Client: How does a small helical binder cover a site that mixes aromatic rings with charged side chains? The target is an HTH marR-type domain-containing protein from Lactobacillaceae.

Target sequence: MIDELRQIGTFSRRATASANHEFASQGLNNNRFQYLLRICERPGLFFDALAADMAVDRTTSFRAVQKLIAEGYVEKRPDAVNKKVRRLFPTEKATALYPTIHQFEAGVADRTIGSLTPGEQQLLAELLTKINAQL

Starting minibinder: MDEEKYELFKKVFKKLVKEKMGVEDDKEVEEIVESFLEDEEPSLDGIESVLYMVFSLEDVEEYLERVKEEN

This is the structural model for those sequences.
């Protein structure tokens, strides 16, 4: 059981390492590309929901988002109903880059998870859902 | 700037960091709040914007009401 836990961690770090390296010159290292992908896919997302979805503490997530804002990828907009609350939107810079980042991530998934049979992929999805539900 | 309102929001911020982020040490709470405000102008609008960004609307409104009742 401990070995599988360690292997999941190693896989996760290896699977993200190439994207962190590839997009570092664009300010998207330190998993910032993952935050950008989610904001592009769910424009208008609240920060709290984003941090929860990333499963990363608020301090780390806030700094990632502030960096994305500073780099011109993300902007804050007031909510239409309650103008005190801010929603996160991608800029044109972000939406222009999104297909490249998404395709890069898809390529990693294809080379790794895609090496499994369809039955193995289905089982992996079910097992990951079960064990994540325990945290 | 309304210094009383700014301090009200700062007190709310500290309580939320303490209770929603599970930070027990008051010195650490202060450091975290200052870290969140690091890039923001020291204004009522600035602190309010960060507070509502970092925490949910429900949590901010609840704690804002609690702090107002204490005063």
């Amino acid at each position: 059981m401990i070995d599988e836990l360690r292997q999941i961690g190693t896989f996760s770090r290896r699977a993200t390492a190439s994207a962190n390296h590839e997009f570092a010159s664009q300010g998207l290292n330190n998993n910032r590309f993952q935050y950008l992908l989610r904001i592009c896919e769910r424009p208008g997302l609240f920060f709290d929901a984003l941090a929860a979805d990333m499963a990363v503490d608020r301090t780390t997530s806030f700094r990632a988002v502030q960096k994305l804002i500073a780099e011109g990828y993300v902007e804050k907009r007031p909510d239409a109903v309650n103008k005190k609350v801010r929603r996160l939107f991608p800029t044109e810079k972000a939406t222009a880059l999104y297909p490249t980042i998404h395709q890069f991530e898809a390529g990693v998934a294809d080379r790794t998870i895609g090496s499994l049979t369809p039955g193995e992929q289905q089982l992996l999805a079910e097992l990951l859902t079960k064990i994540n539900a325990q945290l | 700037m309304d210094e009383e309102k700014y301090e009200l929001f700062k007190k709310v911020f500290k309580k939320l960091v303490k209770e929603k982020m599970g930070v027990e040490d008051d010195k650490e709470v202060e450091e975290i709040v200052e870290s969140f405000l690091e890039d923001e102008e020291p204004s009522l609008d600035g602190i309010e914007s960060v507070l509502y960004m970092v925490f949910s609307l429900e949590d901010v409104e609840e704690y804002l009401e609690r702090v107002k009742e204490e005063n």

Consultant: It has to bury nonpolar surface without stranding charges away from water. The site includes the target's Phe47 and Phe62, along with Arg58, Arg63, Lys76 and Lys84. At the start, binder Phe36 in helix 2 and Val50, Met53 and Val54 in helix 3 gather around target Phe62. All structures and binding outcomes here are computed, not measured.

Client: Briefly, what does the substitution V54A do to predicted binding?

Consultant: It has essentially no effect, so the starting design stays. Alanine still touches target Phe62, although the backbone hydrogen bond that valine makes to target Arg58 is lost. Contacts also rearrange elsewhere, which may compensate.

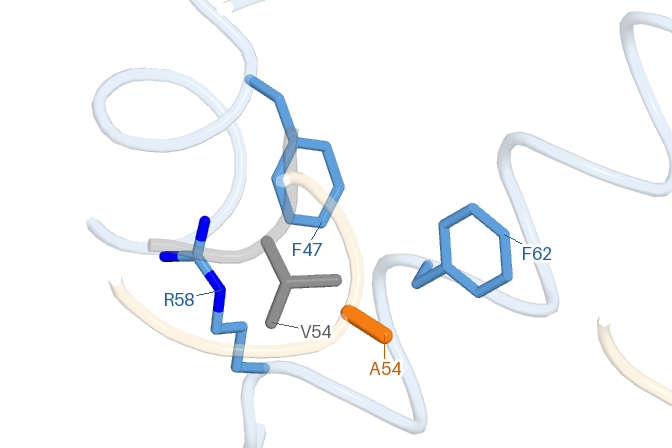
V54A beside target Phe47, Arg58 and Phe62, with the old side chain gray, the new one orange and target residues blue. In every panel, a dashed line is a polar contact in that particular model; the text counts only contacts that most of the models share.

Client: Is the variant with M53D, V54I, S56T and E61I predicted to be a stronger binder than the start?

Consultant: No, weaker, and it is dropped. It has no reliable placement on the target. Binder Met53 lies against target Phe47, Phe62, Val65 and Lys76, and a short, charged aspartate may cover that patch poorly, but this round cannot separate the substitutions.

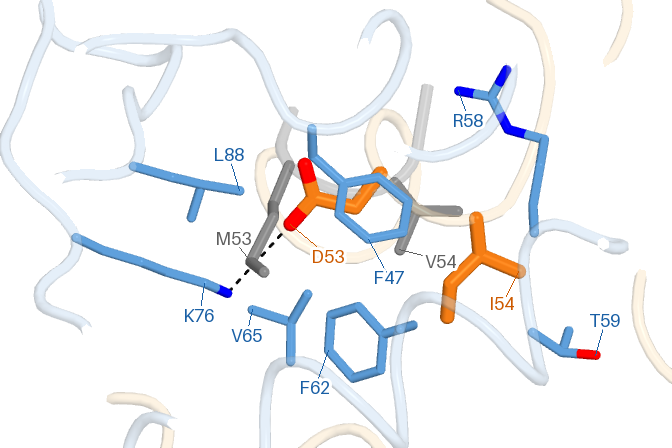
M53D and V54I near target Phe47, Arg58, Phe62, Val65 and Lys76.

Client: Would K20Y be expected to disrupt binding?

Consultant: No, it enhances predicted binding and gives the best design so far. Lys20, in binder helix 1, only grazes target Arg58, and tyrosine finds no lasting partner. The binder shifts, however: its Ser35 and Phe36 gain backbone hydrogen bonds with target Gln66, while its Met21 and Phe36 leave Arg58. Any benefit seems indirect.

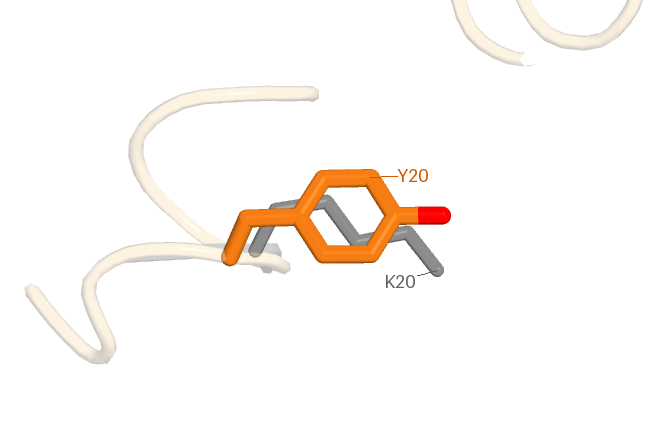
K20Y, with the old binder laid onto the new pose and no target residue close enough to draw.

Client: Tell me whether combining E38I, E40D, D45G and E48D raises, lowers or preserves modelled binding.

Consultant: It lowers it sharply, and none is kept. Beforehand, binder Glu40 forms a salt bridge with target Lys76, and binder Asp45 has a backbone hydrogen bond with target Arg86. Shortening or removing acids may spoil the match to this basic surface, but the variant's position is too uncertain to tell.

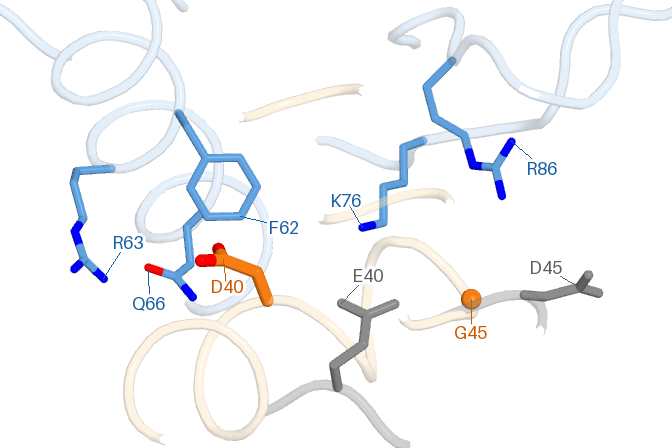
E40D and D45G laid onto the earlier design's pose, with target Gln66, Lys76 and Arg86.

Client: If S35N and S49M were the only differences from the best design so far, would predicted binding remain the same?

Consultant: No, it would decrease greatly, so both serines stay. Binder Ser35 hydrogen-bonds with target Arg63 and Gln66, while binder Ser49 bonds to target Lys76 and rests against Arg86. Larger side chains may not fit these polar contacts, though no dependable complex emerges to show which matters.

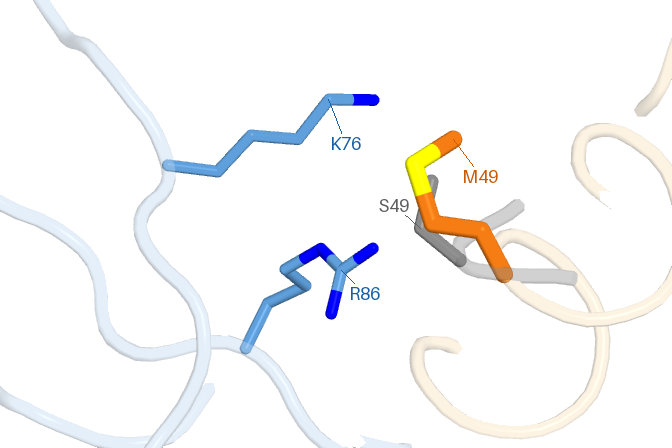
S49M beside target Lys76 and Arg86.

Client: Briefly, M53E with S56Q, and predicted binding?

Consultant: The pair improves it and is carried forward. Binder Glu53 keeps methionine's contacts with target Phe47 and Phe62 and adds a salt bridge to Lys76. Its methylene groups can plausibly lie against the rings while its carboxylate reaches the lysine. In the following binder loop, Gln56 rests on target Arg58, which serine hardly reaches. Binder Asp39 also gains contacts with target Gln66 and Ile69, while some hydrogen bonds disappear elsewhere. Neither substitution can take the credit alone.

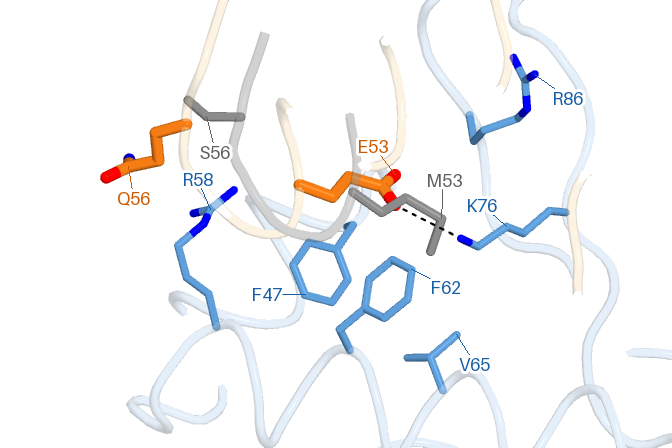
M53E and S56Q among target Phe47, Arg58, Phe62 and Lys76.

Client: Is the F36I variant modelled as a stronger binder than the best design so far?

Consultant: No, far weaker, so phenylalanine stays. Binder Phe36 spans target Thr59, Phe62 and Arg63, whereas isoleucine reaches only Phe62. Nearby, binder Ser35 and Asp39 lose hydrogen bonds too. The broad, flat ring probably seats helix 2 in a way that a smaller, branched hydrophobe cannot.

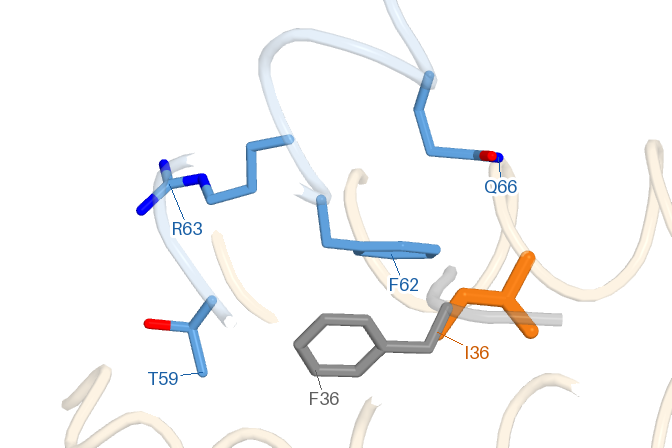
F36I with target Thr59, Phe62, Arg63 and Gln66.

Client: Would S35D, E38T, S49F and E53I together be expected to disrupt binding?

Consultant: Yes, predicted binding is severely disrupted, and the set is discarded. Isoleucine cannot reproduce binder Glu53's salt bridge with target Lys76, and the hydrogen-bonding binder serines at 35 and 49 are replaced as well. Without a credible bound arrangement, the cause stays open.

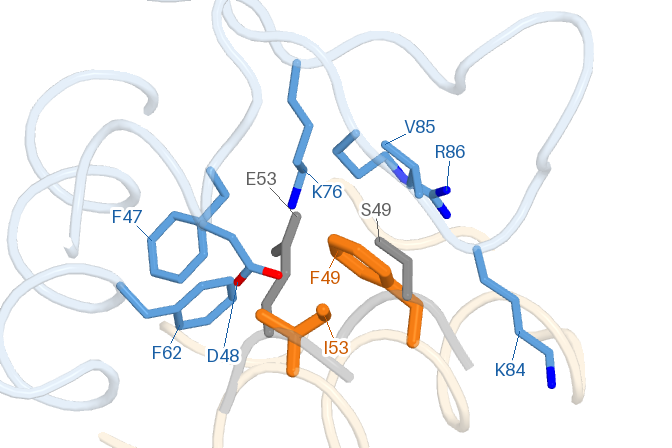
S49F and E53I near target Phe47, Phe62, Lys76, Lys84 and Arg86.

Client: Does E53R raise, lower or preserve computed binding?

Consultant: It lowers it greatly, so glutamate stays. The variant has no trustworthy placement. Arginine puts a longer, positive side chain where binder Glu53 pairs with target Lys76, near Arg58 and Arg86. Since neutral methionine is accommodated here, repulsion or crowding probably adds to the loss of the salt bridge.

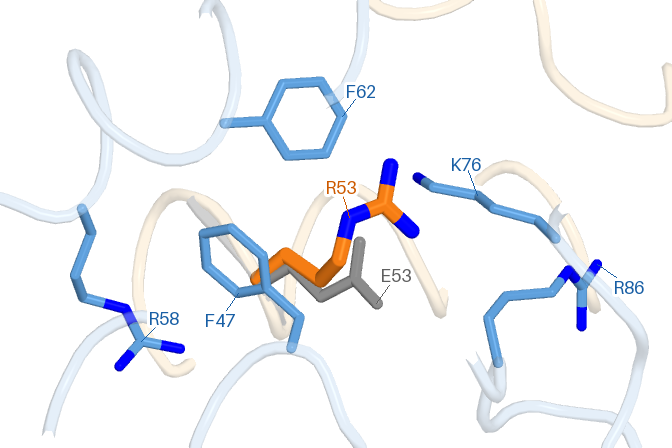
E53R laid onto the earlier design's pose, with target Phe47, Arg58, Phe62, Lys76 and Arg86.

Client: If D45G and Y52L were the only differences, would predicted binding remain the same?

Consultant: Yes, about the same, and the pair is not adopted. In binder helix 3, glycine gives up Asp45's contact with target Lys83. Leucine trades Tyr52's hydrogen bonds with target Asp48 and Arg58 for contact with Lys84. Binder Glu53 gains a salt bridge to target Arg86, so the losses may be minor or offset.

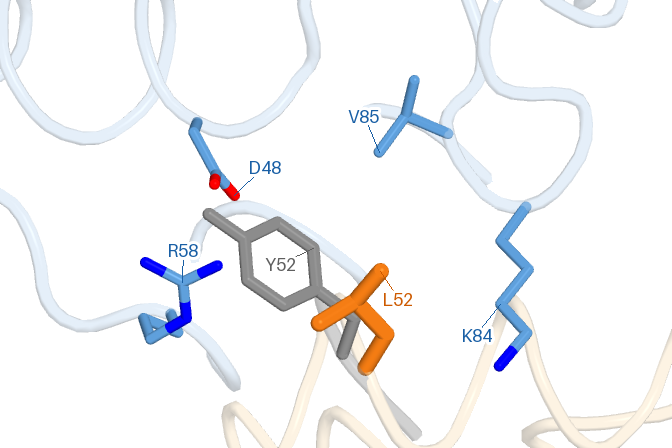
Y52L beside target Asp48, Arg58, Lys84 and Val85.

Client: Briefly, how does Q56T affect modelled binding?

Consultant: It impairs it badly, so glutamine stays. Binder Gln56 lies along target Arg58, and the threonine variant cannot be placed with confidence. Shorter reach is probably not the whole explanation, because earlier designs accommodate serine. Threonine's branching next to the backbone may also suit this loop poorly.

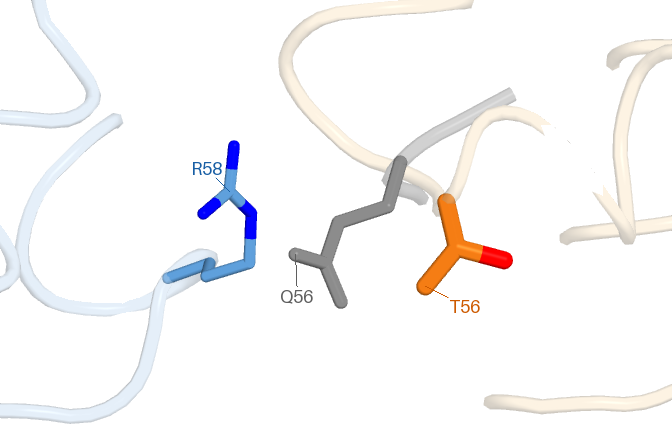
Q56T laid onto the earlier design's pose, with target Arg58.

Client: Is the variant with M21L, I32G, E38F and E48R a stronger predicted binder than the best design so far?

Consultant: No, much weaker, and it is set aside. Binder Met21, Ile32 and Glu38 only brush the target, but binder Glu48 forms a salt bridge with target Lys84. Reversing that charge could hurt, as could a flexible glycine within helix 2. There is no reliable complex to distinguish these ideas.

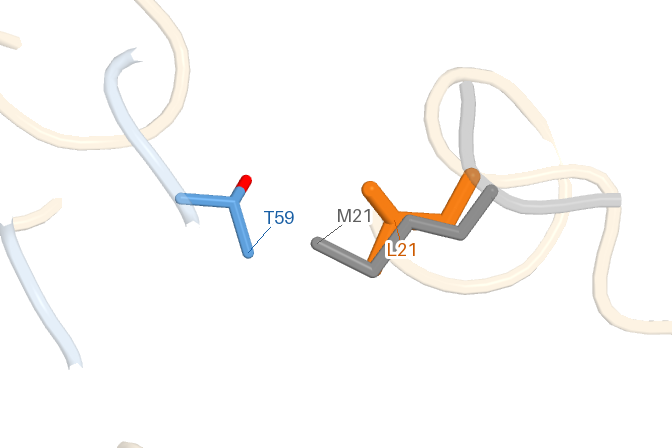
M21L laid onto the earlier design's pose, with target Thr59.

Client: Would F36N, D45E, Y52F and E53R be expected to disrupt binding?

Consultant: Yes, heavily in the prediction, and none is retained. How this variant sits is unclear. It lacks the binder's Phe36 ring and Tyr52 hydroxyl, and it includes E53R, which is very damaging alone and could be sufficient here.

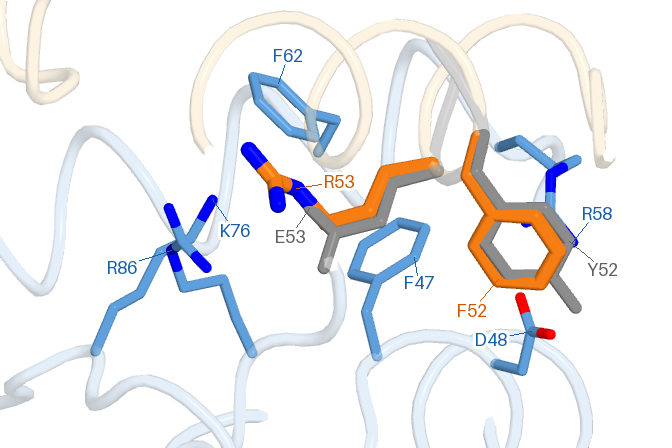
E53R and Y52F laid onto the earlier design's pose, with target Phe47, Asp48, Arg58, Phe62 and Lys76.

Client: Tell me whether E40S raises, lowers or preserves predicted binding.

Consultant: It roughly preserves it, and the best design so far is unchanged. Binder Glu40, in the loop after helix 2, now pairs with target Arg86. Serine loses that salt bridge, but neighbouring binder Glu41 takes it up, suggesting that one acid can stand in for the other.

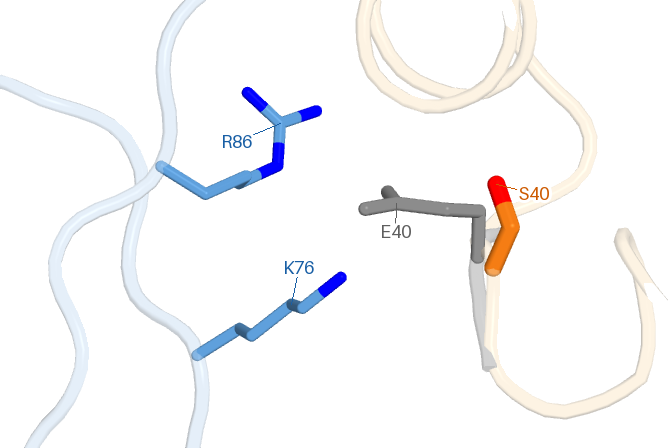
E40S near target Lys76 and Arg86.

Client: If V54I were the only difference, would computed binding remain the same?

Consultant: No, it would increase, and Ile54 is carried forward. Both side chains touch target Phe62, and no new partner appears; binder Ser49 even loses a hydrogen bond to the backbone of target Lys84. The extra carbon may fill space against the ring better, though the contacts alone do not explain the gain. The same substitution appears in the second round, where its companions or the earlier background may hide its benefit.

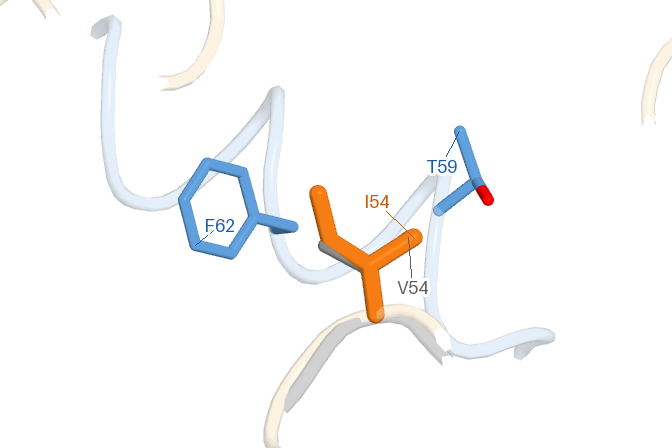
V54I beside target Thr59 and Phe62.

Client: Briefly, what do L8I, Y20K, I32T and D39E together do to predicted binding?

Consultant: They improve it, and all are kept. In the binder loop, Asp39 hydrogen-bonds to target Gln66 and touches Ile69; the longer Glu39 loses that bond but lies across Gln66, Ile69 and Ala70. Binder positions 8 and 20 have no persistent target contact before or after, and position 32 still just skims target Arg63. Broader packing is a plausible reason, but D39E is not isolated. Lys20 returns, so tyrosine appears unnecessary in this background.

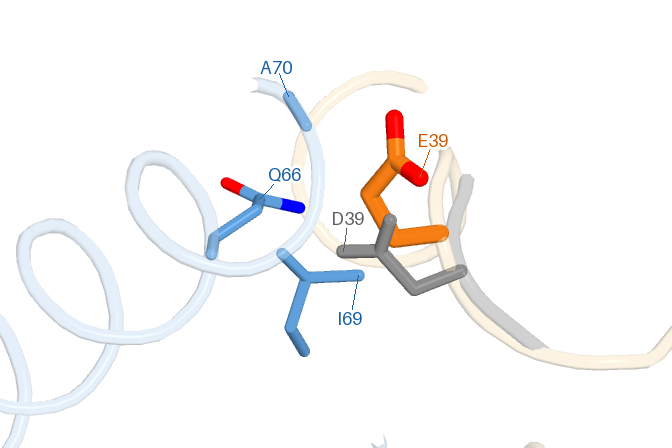
D39E with target Gln66, Ile69 and Ala70.

Client: Which design is best overall?

Consultant: That last one, which differs from the start by L8I, I32T, D39E, M53E, V54I and S56Q. Its predicted binding is far better, and its interface is modelled with confidence.

Final sequence: MDEEKYEIFKKVFKKLVKEKMGVEDDKEVEETVESFLEEEEPSLDGIESVLYEIFQLEDVEEYLERVKEEN

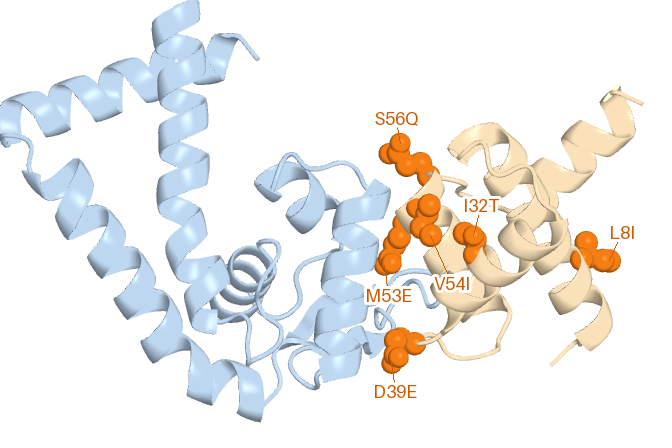
The whole final complex, with the target pale blue, the binder pale orange and side chains that differ from the start as orange spheres.

Client: What does this target want from a binder?

Consultant: The predictions favor nonpolar cover for target Phe62, supplied by an aromatic ring at binder position 36, valine at 50 and isoleucine at 54. At binder position 53 they favor glutamate, which touches the target's rings and reaches Lys76, together with glutamine at 56 against target Arg58.

Around that core, the favored design keeps small serines at 35 and 49, lays Glu39 across target Gln66, Ile69 and Ala70, and offers acids to target Lys84 and Arg86. Binder position 40 tolerates serine, and 45 and 52 tolerate glycine and leucine together.

The predictions most clearly disfavor trading the binder's ring at 36 for isoleucine, putting arginine at 53 or placing threonine at 56. Enlarging its serines at 35 and 49 or reversing its charge at 48 also looks risky, although that evidence comes only from combined substitutions.